# A nanobody for the Mog protein: side chains around W22

## The starting design and how it sits

The target is the bacterial molybdopterin biosynthesis protein Mog, which takes part in making the molybdenum cofactor. The binder is a nanobody, a single antibody domain that reaches its target mainly through three loops, CDR1, CDR2 and CDR3. Residues are numbered sequentially along each chain shown.

Target sequence: MTGSHPQSTIPACVITVSDRCWRGEAEDLSGPLAARLLADYGIDASLLLVPDELEAIQEAIVSASKEGARLVFTTGGTGLAPRDVTPEATEALLSTRIHGLEDAMRRAGEGHAPAAALSRGLVGVTSRAPGGVLVVNAPGSSGGVKDAVGVIGPLVAHILDQLAGGDHPR

Starting binder sequence: EVQLVESGGGLVQPGGSLRLSCAASDYTLSIYSIGWYRQAPGKGREFVAAIFRSGSTDYADSVKGRFTISRDNSKNTVYLQMNSLRAEDTAVYYCAARRYSPPSKMYWGQGTQVTVSS

A model of the two together, with the target as the first chain:
Amino acid sequence: MTGSHPQSTIPACVITVSDRCWRGEAEDLSGPLAARLLADYGIDASLLLVPDELEAIQEAIVSASKEGARLVFTTGGTGLAPRDVTPEATEALLSTRIHGLEDAMRRAGEGHAPAAALSRGLVGVTSRAPGGVLVVNAPGSSGGVKDAVGVIGPLVAHILDQLAGGDHPR
Amino acid sequence: EVQLVESGGGLVQPGGSLRLSCAASDYTLSIYSIGWYRQAPGKGREFVAAIFRSGSTDYADSVKGRFTISRDNSKNTVYLQMNSLRAEDTAVYYCAARRYSPPSKMYWGQGTQVTVSS
Repeated sequence: MTGSHPQSTIPACVITVSDRCWRGEAEDLSGPLAARLLADYGIDASLLLVPDELEAIQEAIVSASKEGARLVFTTGGTGLAPRDVTPEATEALLSTRIHGLEDAMRRAGEGHAPAAALSRGLVGVTSRAPGGVLVVNAPGSSGGVKDAVGVIGPLVAHILDQLAGGDHPR
Repeated sequence: EVQLVESGGGLVQPGGSLRLSCAASDYTLSIYSIGWYRQAPGKGREFVAAIFRSGSTDYADSVKGRFTISRDNSKNTVYLQMNSLRAEDTAVYYCAARRYSPPSKMYWGQGTQVTVSS
């Protein structure tokens, strides 16, 4: 028994941020997982891979946005390691943070991993104008990805609807 | 479409030094992340060092403190300075280039042989 899926979906990009995957030393498991989970919410995500480099992350987010992504979902680079810079790369691109979703993602992870409280991931939009893009920083673990998608997935369409009817001048 | 040429390989005694170069004739390397990889006989290709557009570098644990990667954008060339060479550093060394924006596949050079033997 097969269900139908929507013919019209929300375009997105999942960006894996990982030096080890970039170097070929590890297989990217978290990016494909995120894309698969997002599909349950009508979100069609392409995949990108970048190293833990601030400029690389920023360029990937900007490129995905220019190519029509309405959601950019990053996985990795949100911890305290010296090369973890995904929040810093992302913050410069956001006009508005959604602090409640940042907190909700951490709380979802704390139910099974106390270290979830250490995540520095951001959630926000690049603009509150109709062309604004939702950007979400998830942890690099499969559990972190599942938690983040569970929190934001149900809300993506609503957030984009708000942007389309927002008060921002053009 | 990126064509990379490595040079500087050769035979050297243990404890010696070599400097490898990676250049492209028709494309600017400044927009690429450039890496060195190596492949010993009967083994897979392994990461050695990388330099990013930002100038940041990364190294495999086995070469930290002995190898230095550098970039000279004015000469469109990336270097690997290899010091304190050991027998286990014997391999074919490959330069590789990959960019993030727009994303590209990994482009590889032909390789240069480094042999460390007494």

Everything here, structures and effects alike, comes from computer prediction of the complex and its binding interface, not from measurement; whether any of these designs really binds is unknown.

In the starting model, the binder sits across a helical stretch of the target containing W22 and R23, a second helix containing E55, A56 and E59, and the strand and loop that run from L48 to E53. From CDR1, S33 contacts W22 and hydrogen-bonds to it. From CDR2, S54 and S56 both hydrogen-bond to E53, F52 lies against P51 and E53, R53 forms salt bridges with E55 and E59, and D58 pairs with R23 while sitting near the like-charged D19. F47, in the framework, covers R23. From CDR3, R98 and Y100 contact W22, with Y100 also reaching P51 and A56; S101 touches E59 and P103 touches L48.

Each variant below is built on the best sequence so far, called the parent sequence.

## CDR3 and CDR2 around W22, E59 and E53

The model says R98L, in CDR3, greatly weakens the interface with the target. In the parent sequence, R98 lies against the target's W22. With leucine, the prediction no longer settles on a trustworthy placement, so no replacement contact can be named. Leucine is shorter and uncharged, and losing arginine's reach or charge may be the reason. R98 stays.

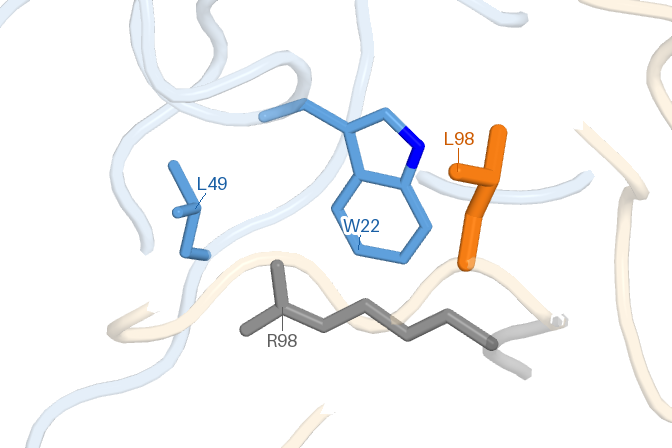
Close-up of R98L near target residues W22 and L49, with the old side chain in gray, the new one in orange and the target's residues in blue. Here and below, any dashes link polar atoms that lie close in one sampled model; the text goes by what most predictions agree on, which may be fewer bonds.

As a variant of the parent sequence, S101T is predicted to be about as effective a binder of the target. This CDR3 serine touches E59; the threonine touches S63 instead, and the whole pose shifts. Y100 gains A60 and a hydrogen bond from its backbone to S63, and P102 gains A64, while the hydrogen bonds from S33 to W22 and from S54 to E53 disappear. Both side chains are small and carry a hydroxyl, and the gains and losses plausibly offset each other. With no clear predicted advantage, the edit is not carried forward.

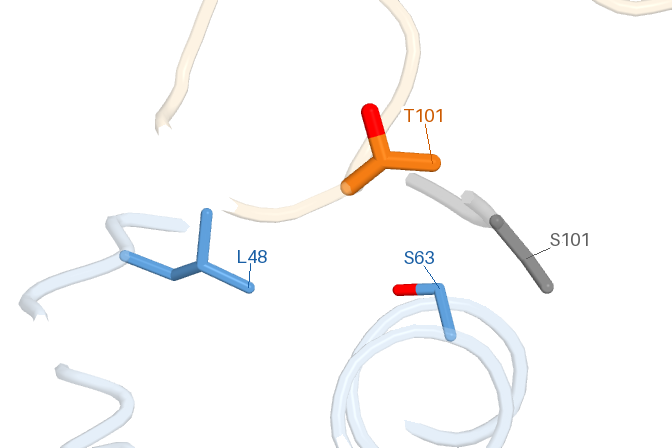
Close-up of S101T near target residues L48 and S63.

Status of S56L: predicted affinity falls sharply versus the parent sequence. S56, in CDR2, hydrogen-bonds to the target's E53. Leucine cannot make that bond, and the model finds no dependable placement for the variant. The likely problem is a greasy side chain offered to a charged one. S56 is kept.

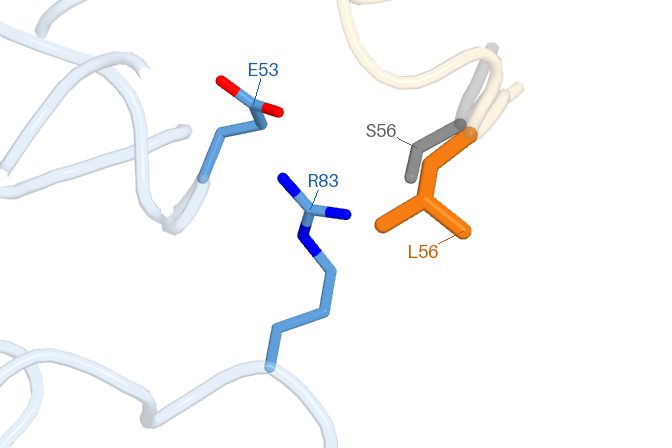
Close-up of S56L near target residues E53 and R83.

## CDR3 along the target's strand

If S104N is made, the binder is predicted to bind the target much better. S104, late in CDR3, has no steady contact with the target. Asparagine touches L48, and its side chain hydrogen-bonds to the backbone of L49. Nearby, R98 gains L49 and P102 takes up contact with L48 as P103 leaves it. The S33 hydrogen bond to W22 is lost, as is the close approach of D58 to D19. The inference is that a longer polar side chain can reach a strand that serine does not. The parent sequence now carries S104N.

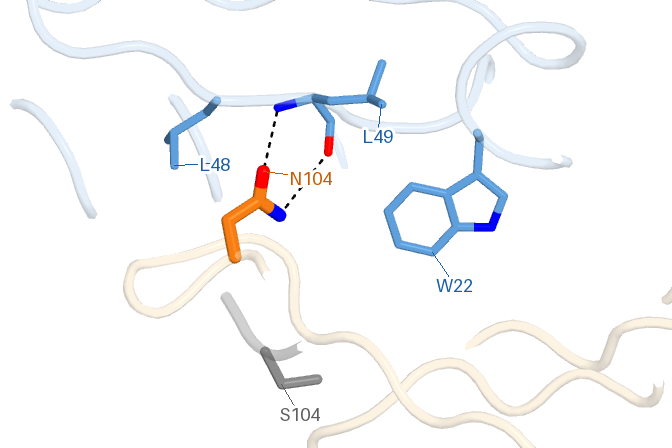
Close-up of S104N near target residues W22, L48 and L49.

From what the model says, Y100W likely diminishes binding, and by a wide margin. In CDR3, Y100 contacts W22, V50, P51, A56 and E59. Tryptophan keeps most of these but exchanges P51 for E55. Around it, S54 trades its hydrogen bond to E53 for contact with E55, and R98 loses L49 while N104 gains it. The bulkier ring may disturb its neighbors, though the contact changes look modest beside the size of the predicted drop. Y100 stays.

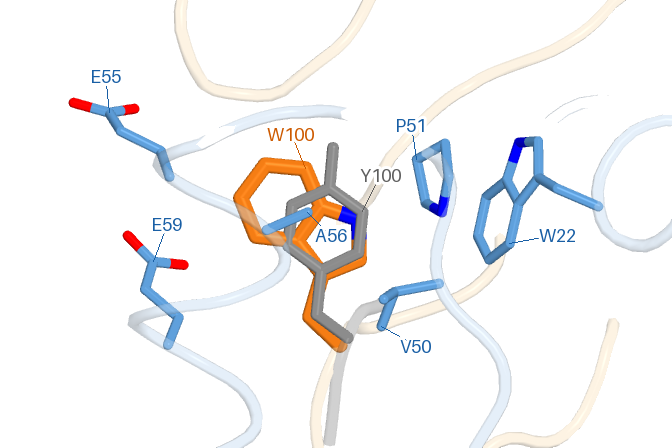
Close-up of Y100W near target residues W22, V50, P51, E55, A56 and E59.

The model says R98W greatly weakens the interface with the target. R98 now lies against both W22 and L49. Tryptophan might seem a natural partner for W22, yet the model gives no reliable placement for it. Like leucine before it, tryptophan lacks arginine's positive charge, which may be what this position needs. Arginine remains.

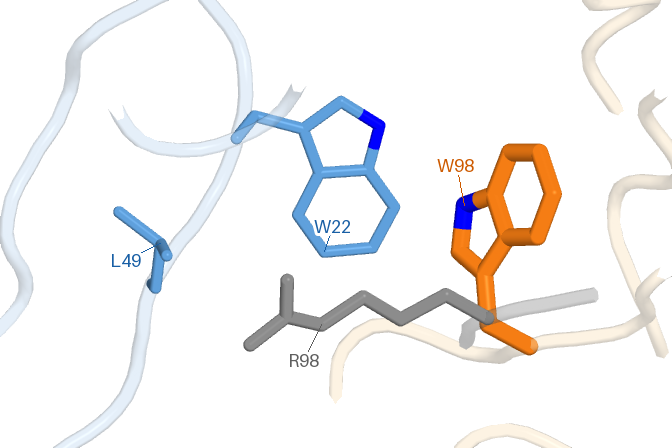
Close-up of R98W near target residues W22 and L49.

## CDR2 and CDR1 facing the acidic helix and W22

As a variant of the parent sequence, R53T is predicted to be a stronger binder of the target. In the current parent sequence, this CDR2 arginine forms a salt bridge with E59. Threonine gives that up and only grazes E55. The contacts therefore do not explain the gain; at most, they suggest that this charge pair was contributing little. R53T joins S104N in the parent sequence.

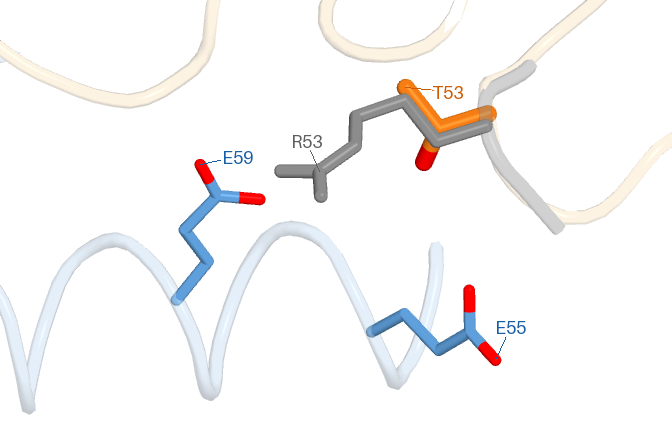
Close-up of R53T near target residues E55 and E59.

Status of S33K: predicted affinity is heavily diminished versus the parent sequence. S33, in CDR1, is a small residue resting on W22. Lysine is much longer and positively charged, and the model cannot place the variant with confidence. Its bulk beside W22 is a reasonable suspect, but the contacts cannot confirm it. S33 is retained.

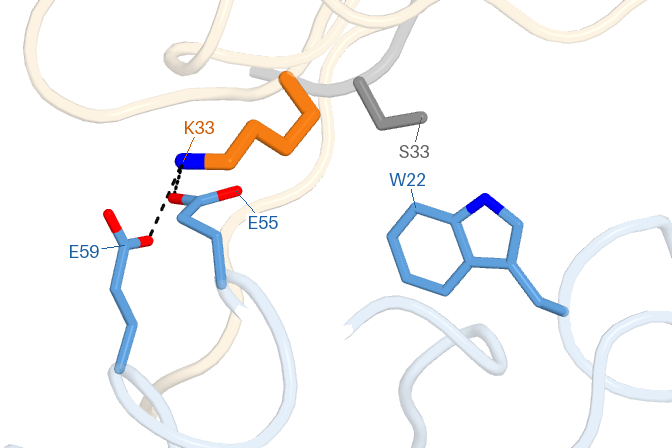
Close-up of S33K near target residues W22, E55 and E59.

## Between the strand, W22 and E53

If N104F is made, the binder is predicted to bind the target much worse. N104 touches L48 and L49 and hydrogen-bonds to the backbone of L49. Phenylalanine still covers L48 and adds S63, but it cannot make that hydrogen bond. Y37, in the framework, also loses its hydrogen bond to the backbone of R23, and P102 leaves L48. Extra greasy surface seems a poor exchange for a lost polar contact. Asparagine stays.

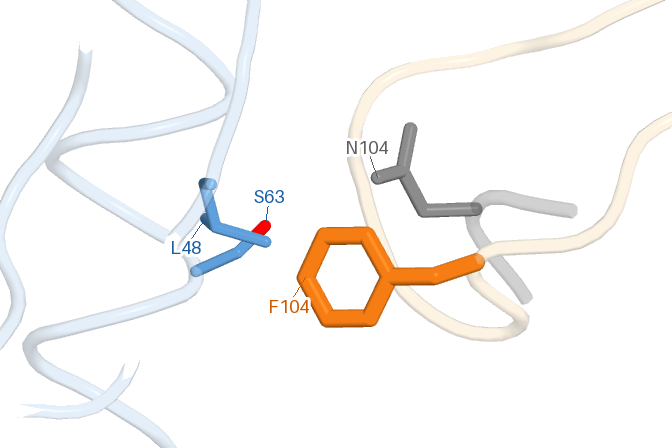
Close-up of N104F near target residues L48 and S63.

From what the model says, S33M likely diminishes binding substantially. Methionine still lies against W22, as serine does, so the direct contact survives. The losses appear elsewhere: Y37 no longer hydrogen-bonds to the backbone of R23, nor S54 to E53. Methionine is larger than serine, and that added size may push the surroundings out of place. The parent sequence keeps S33.

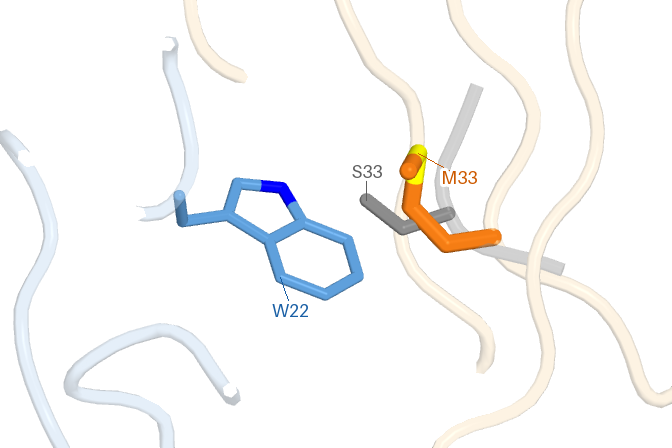
Close-up of S33M near target residue W22.

The model says S54G greatly weakens the interface with the target. S54, in CDR2, hydrogen-bonds to E53. Glycine has no side chain to do so and only skims E55. Some contacts appear in return: T53 hydrogen-bonds to E59, Y100 reaches A60, and Y37 moves its hydrogen bond from the backbone of R23 to that of W22. These do not seem to make up for the loss at E53. S54 stays.

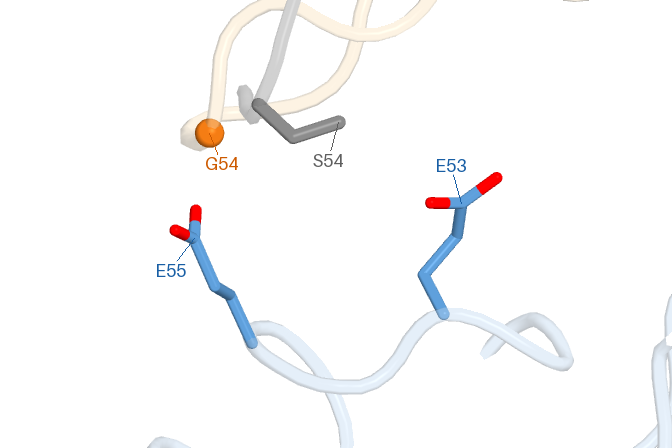
Close-up of S54G near target residues E53 and E55.

## CDR3 from W22 to the strand

As a variant of the parent sequence, M106P is predicted to be a stronger binder of the target. M106, near the end of CDR3, makes only marginal contact with W22, and the proline has no steady contact with the target at all. Nothing in the contacts accounts for the improvement. The parent sequence now carries S104N/R53T/M106P.

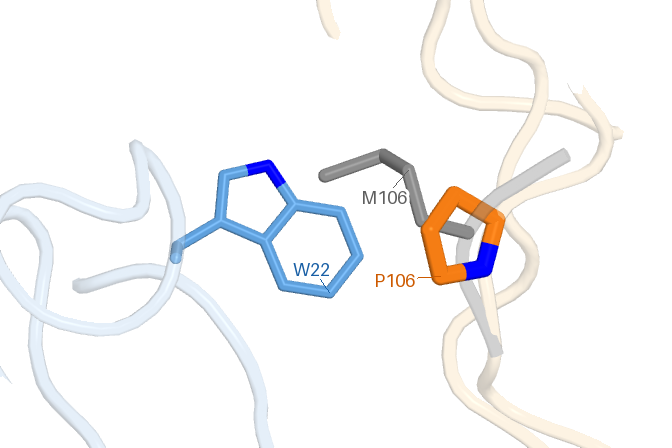
Close-up of M106P near target residue W22.

Status of Y100M: predicted affinity is far lower than that of the parent sequence. Methionine keeps every target contact the tyrosine has, and its backbone adds a hydrogen bond to S63. F52 gains W22 and T53 gains a hydrogen bond to E59, but S54 loses its bond to E53, and Y37 switches from the backbone of R23 to that of W22. Methionine lacks an aromatic ring, which may matter here, though Y100W shows that a ring alone is not enough. Tyrosine remains.

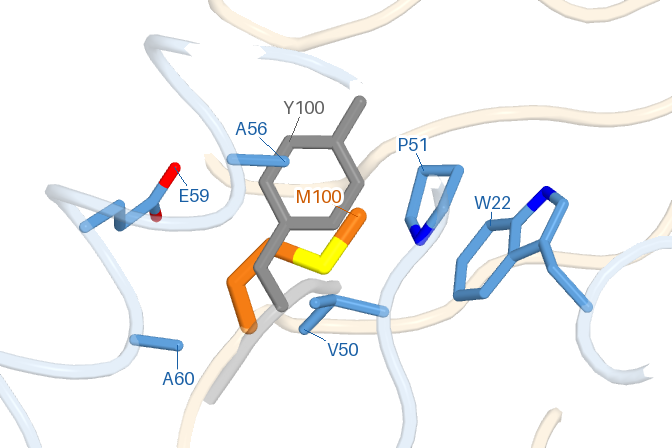
Close-up of Y100M near target residues W22, V50, P51, A56, E59 and A60.

If N104L is made, the binder is predicted to bind the target much worse. Leucine holds on to L48 but loses the hydrogen bond to the backbone of L49. A50 and F52 gain W22, while D58 again comes close to the like-charged D19. On R23, Y37 loses both its packing and its hydrogen bond to the backbone, and Y59 loses its own backbone hydrogen bond. As with phenylalanine, the missing polar group is the likeliest weakness. N104 is kept.

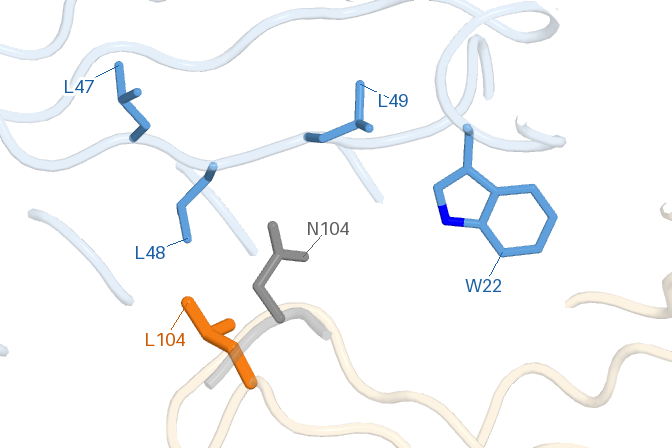
Close-up of N104L near target residues W22, L47, L48 and L49.

From what the model says, N104M likely diminishes binding, again by a large amount. Methionine also touches L48 without the hydrogen bond to L49. A50 and F52 gain W22, and Y37 lets go of R23. A flexible greasy chain appears no better a substitute than a branched or aromatic one. Asparagine stays.

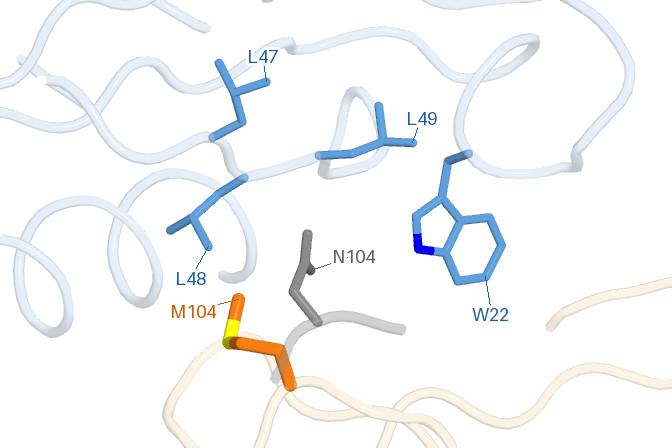
Close-up of N104M near target residues W22, L47, L48 and L49.

## CDR2 at E53

The model says S56L, now made in the improved parent sequence, weakens the interface with the target. This time the variant has a usable pose: leucine rests against E53 but cannot replace serine's hydrogen bond to it. Touching an acidic side chain with a greasy one seems less useful than bonding to it. S56 stays.

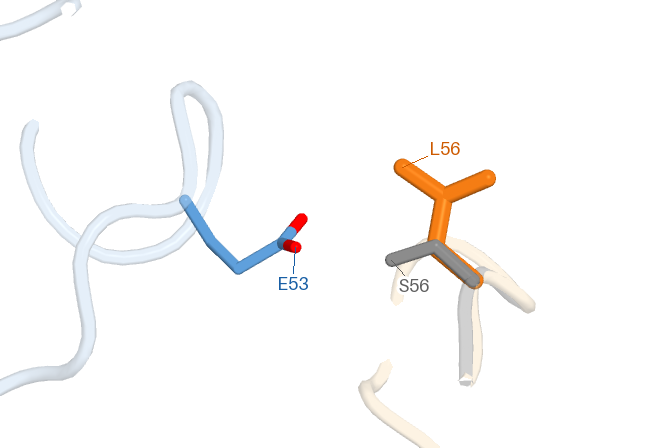
Close-up of S56L near target residue E53.

## The final design

The best sequence is the starting design with S104N/R53T/M106P. It is predicted to be a far stronger binder than the start, with a confidently modelled interface.

Final binder sequence: EVQLVESGGGLVQPGGSLRLSCAASDYTLSIYSIGWYRQAPGKGREFVAAIFTSGSTDYADSVKGRFTISRDNSKNTVYLQMNSLRAEDTAVYYCAARRYSPPNKPYWGQGTQVTVSS

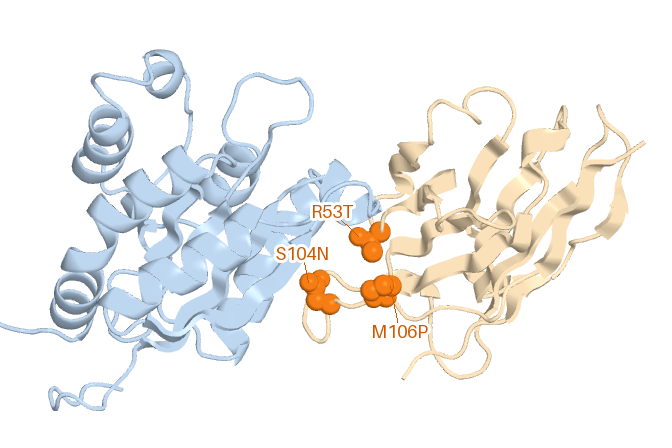
The whole final complex, with the target in pale blue, the binder in pale orange and the side chains that differ from the start as orange spheres.

## What this target wants from a binder

The predictions favor a polar CDR3 side chain at position 104, long enough to touch L48 and hydrogen-bond to the backbone of L49. Asparagine does both; serine does neither, and phenylalanine, leucine and methionine keep only the contact with L48.

Around W22, they favor small S33, arginine at 98 and tyrosine at 100. Lysine or methionine at 33, leucine or tryptophan at 98, and tryptophan or methionine at 100 are all predicted to be much worse. At 100, retained contacts are no guarantee of retained binding.

At E53, they favor the small hydroxyl side chains of S54 and S56: avoid glycine at 54 and leucine at 56. R23 is held by D58's opposite charge, with F47, Y37 and Y59 alongside; none of these four was varied, so their importance is inferred from the model alone.

Two preferences come without a contact-based reason. Threonine is favored over arginine at 53 despite the lost salt bridge, and proline over methionine at 106 despite no steady contact. Position 101 tolerates serine or threonine. The broad lesson is to match polar groups on the target with polar side chains, and not to assume that more greasy surface, or one more charge pair, will help.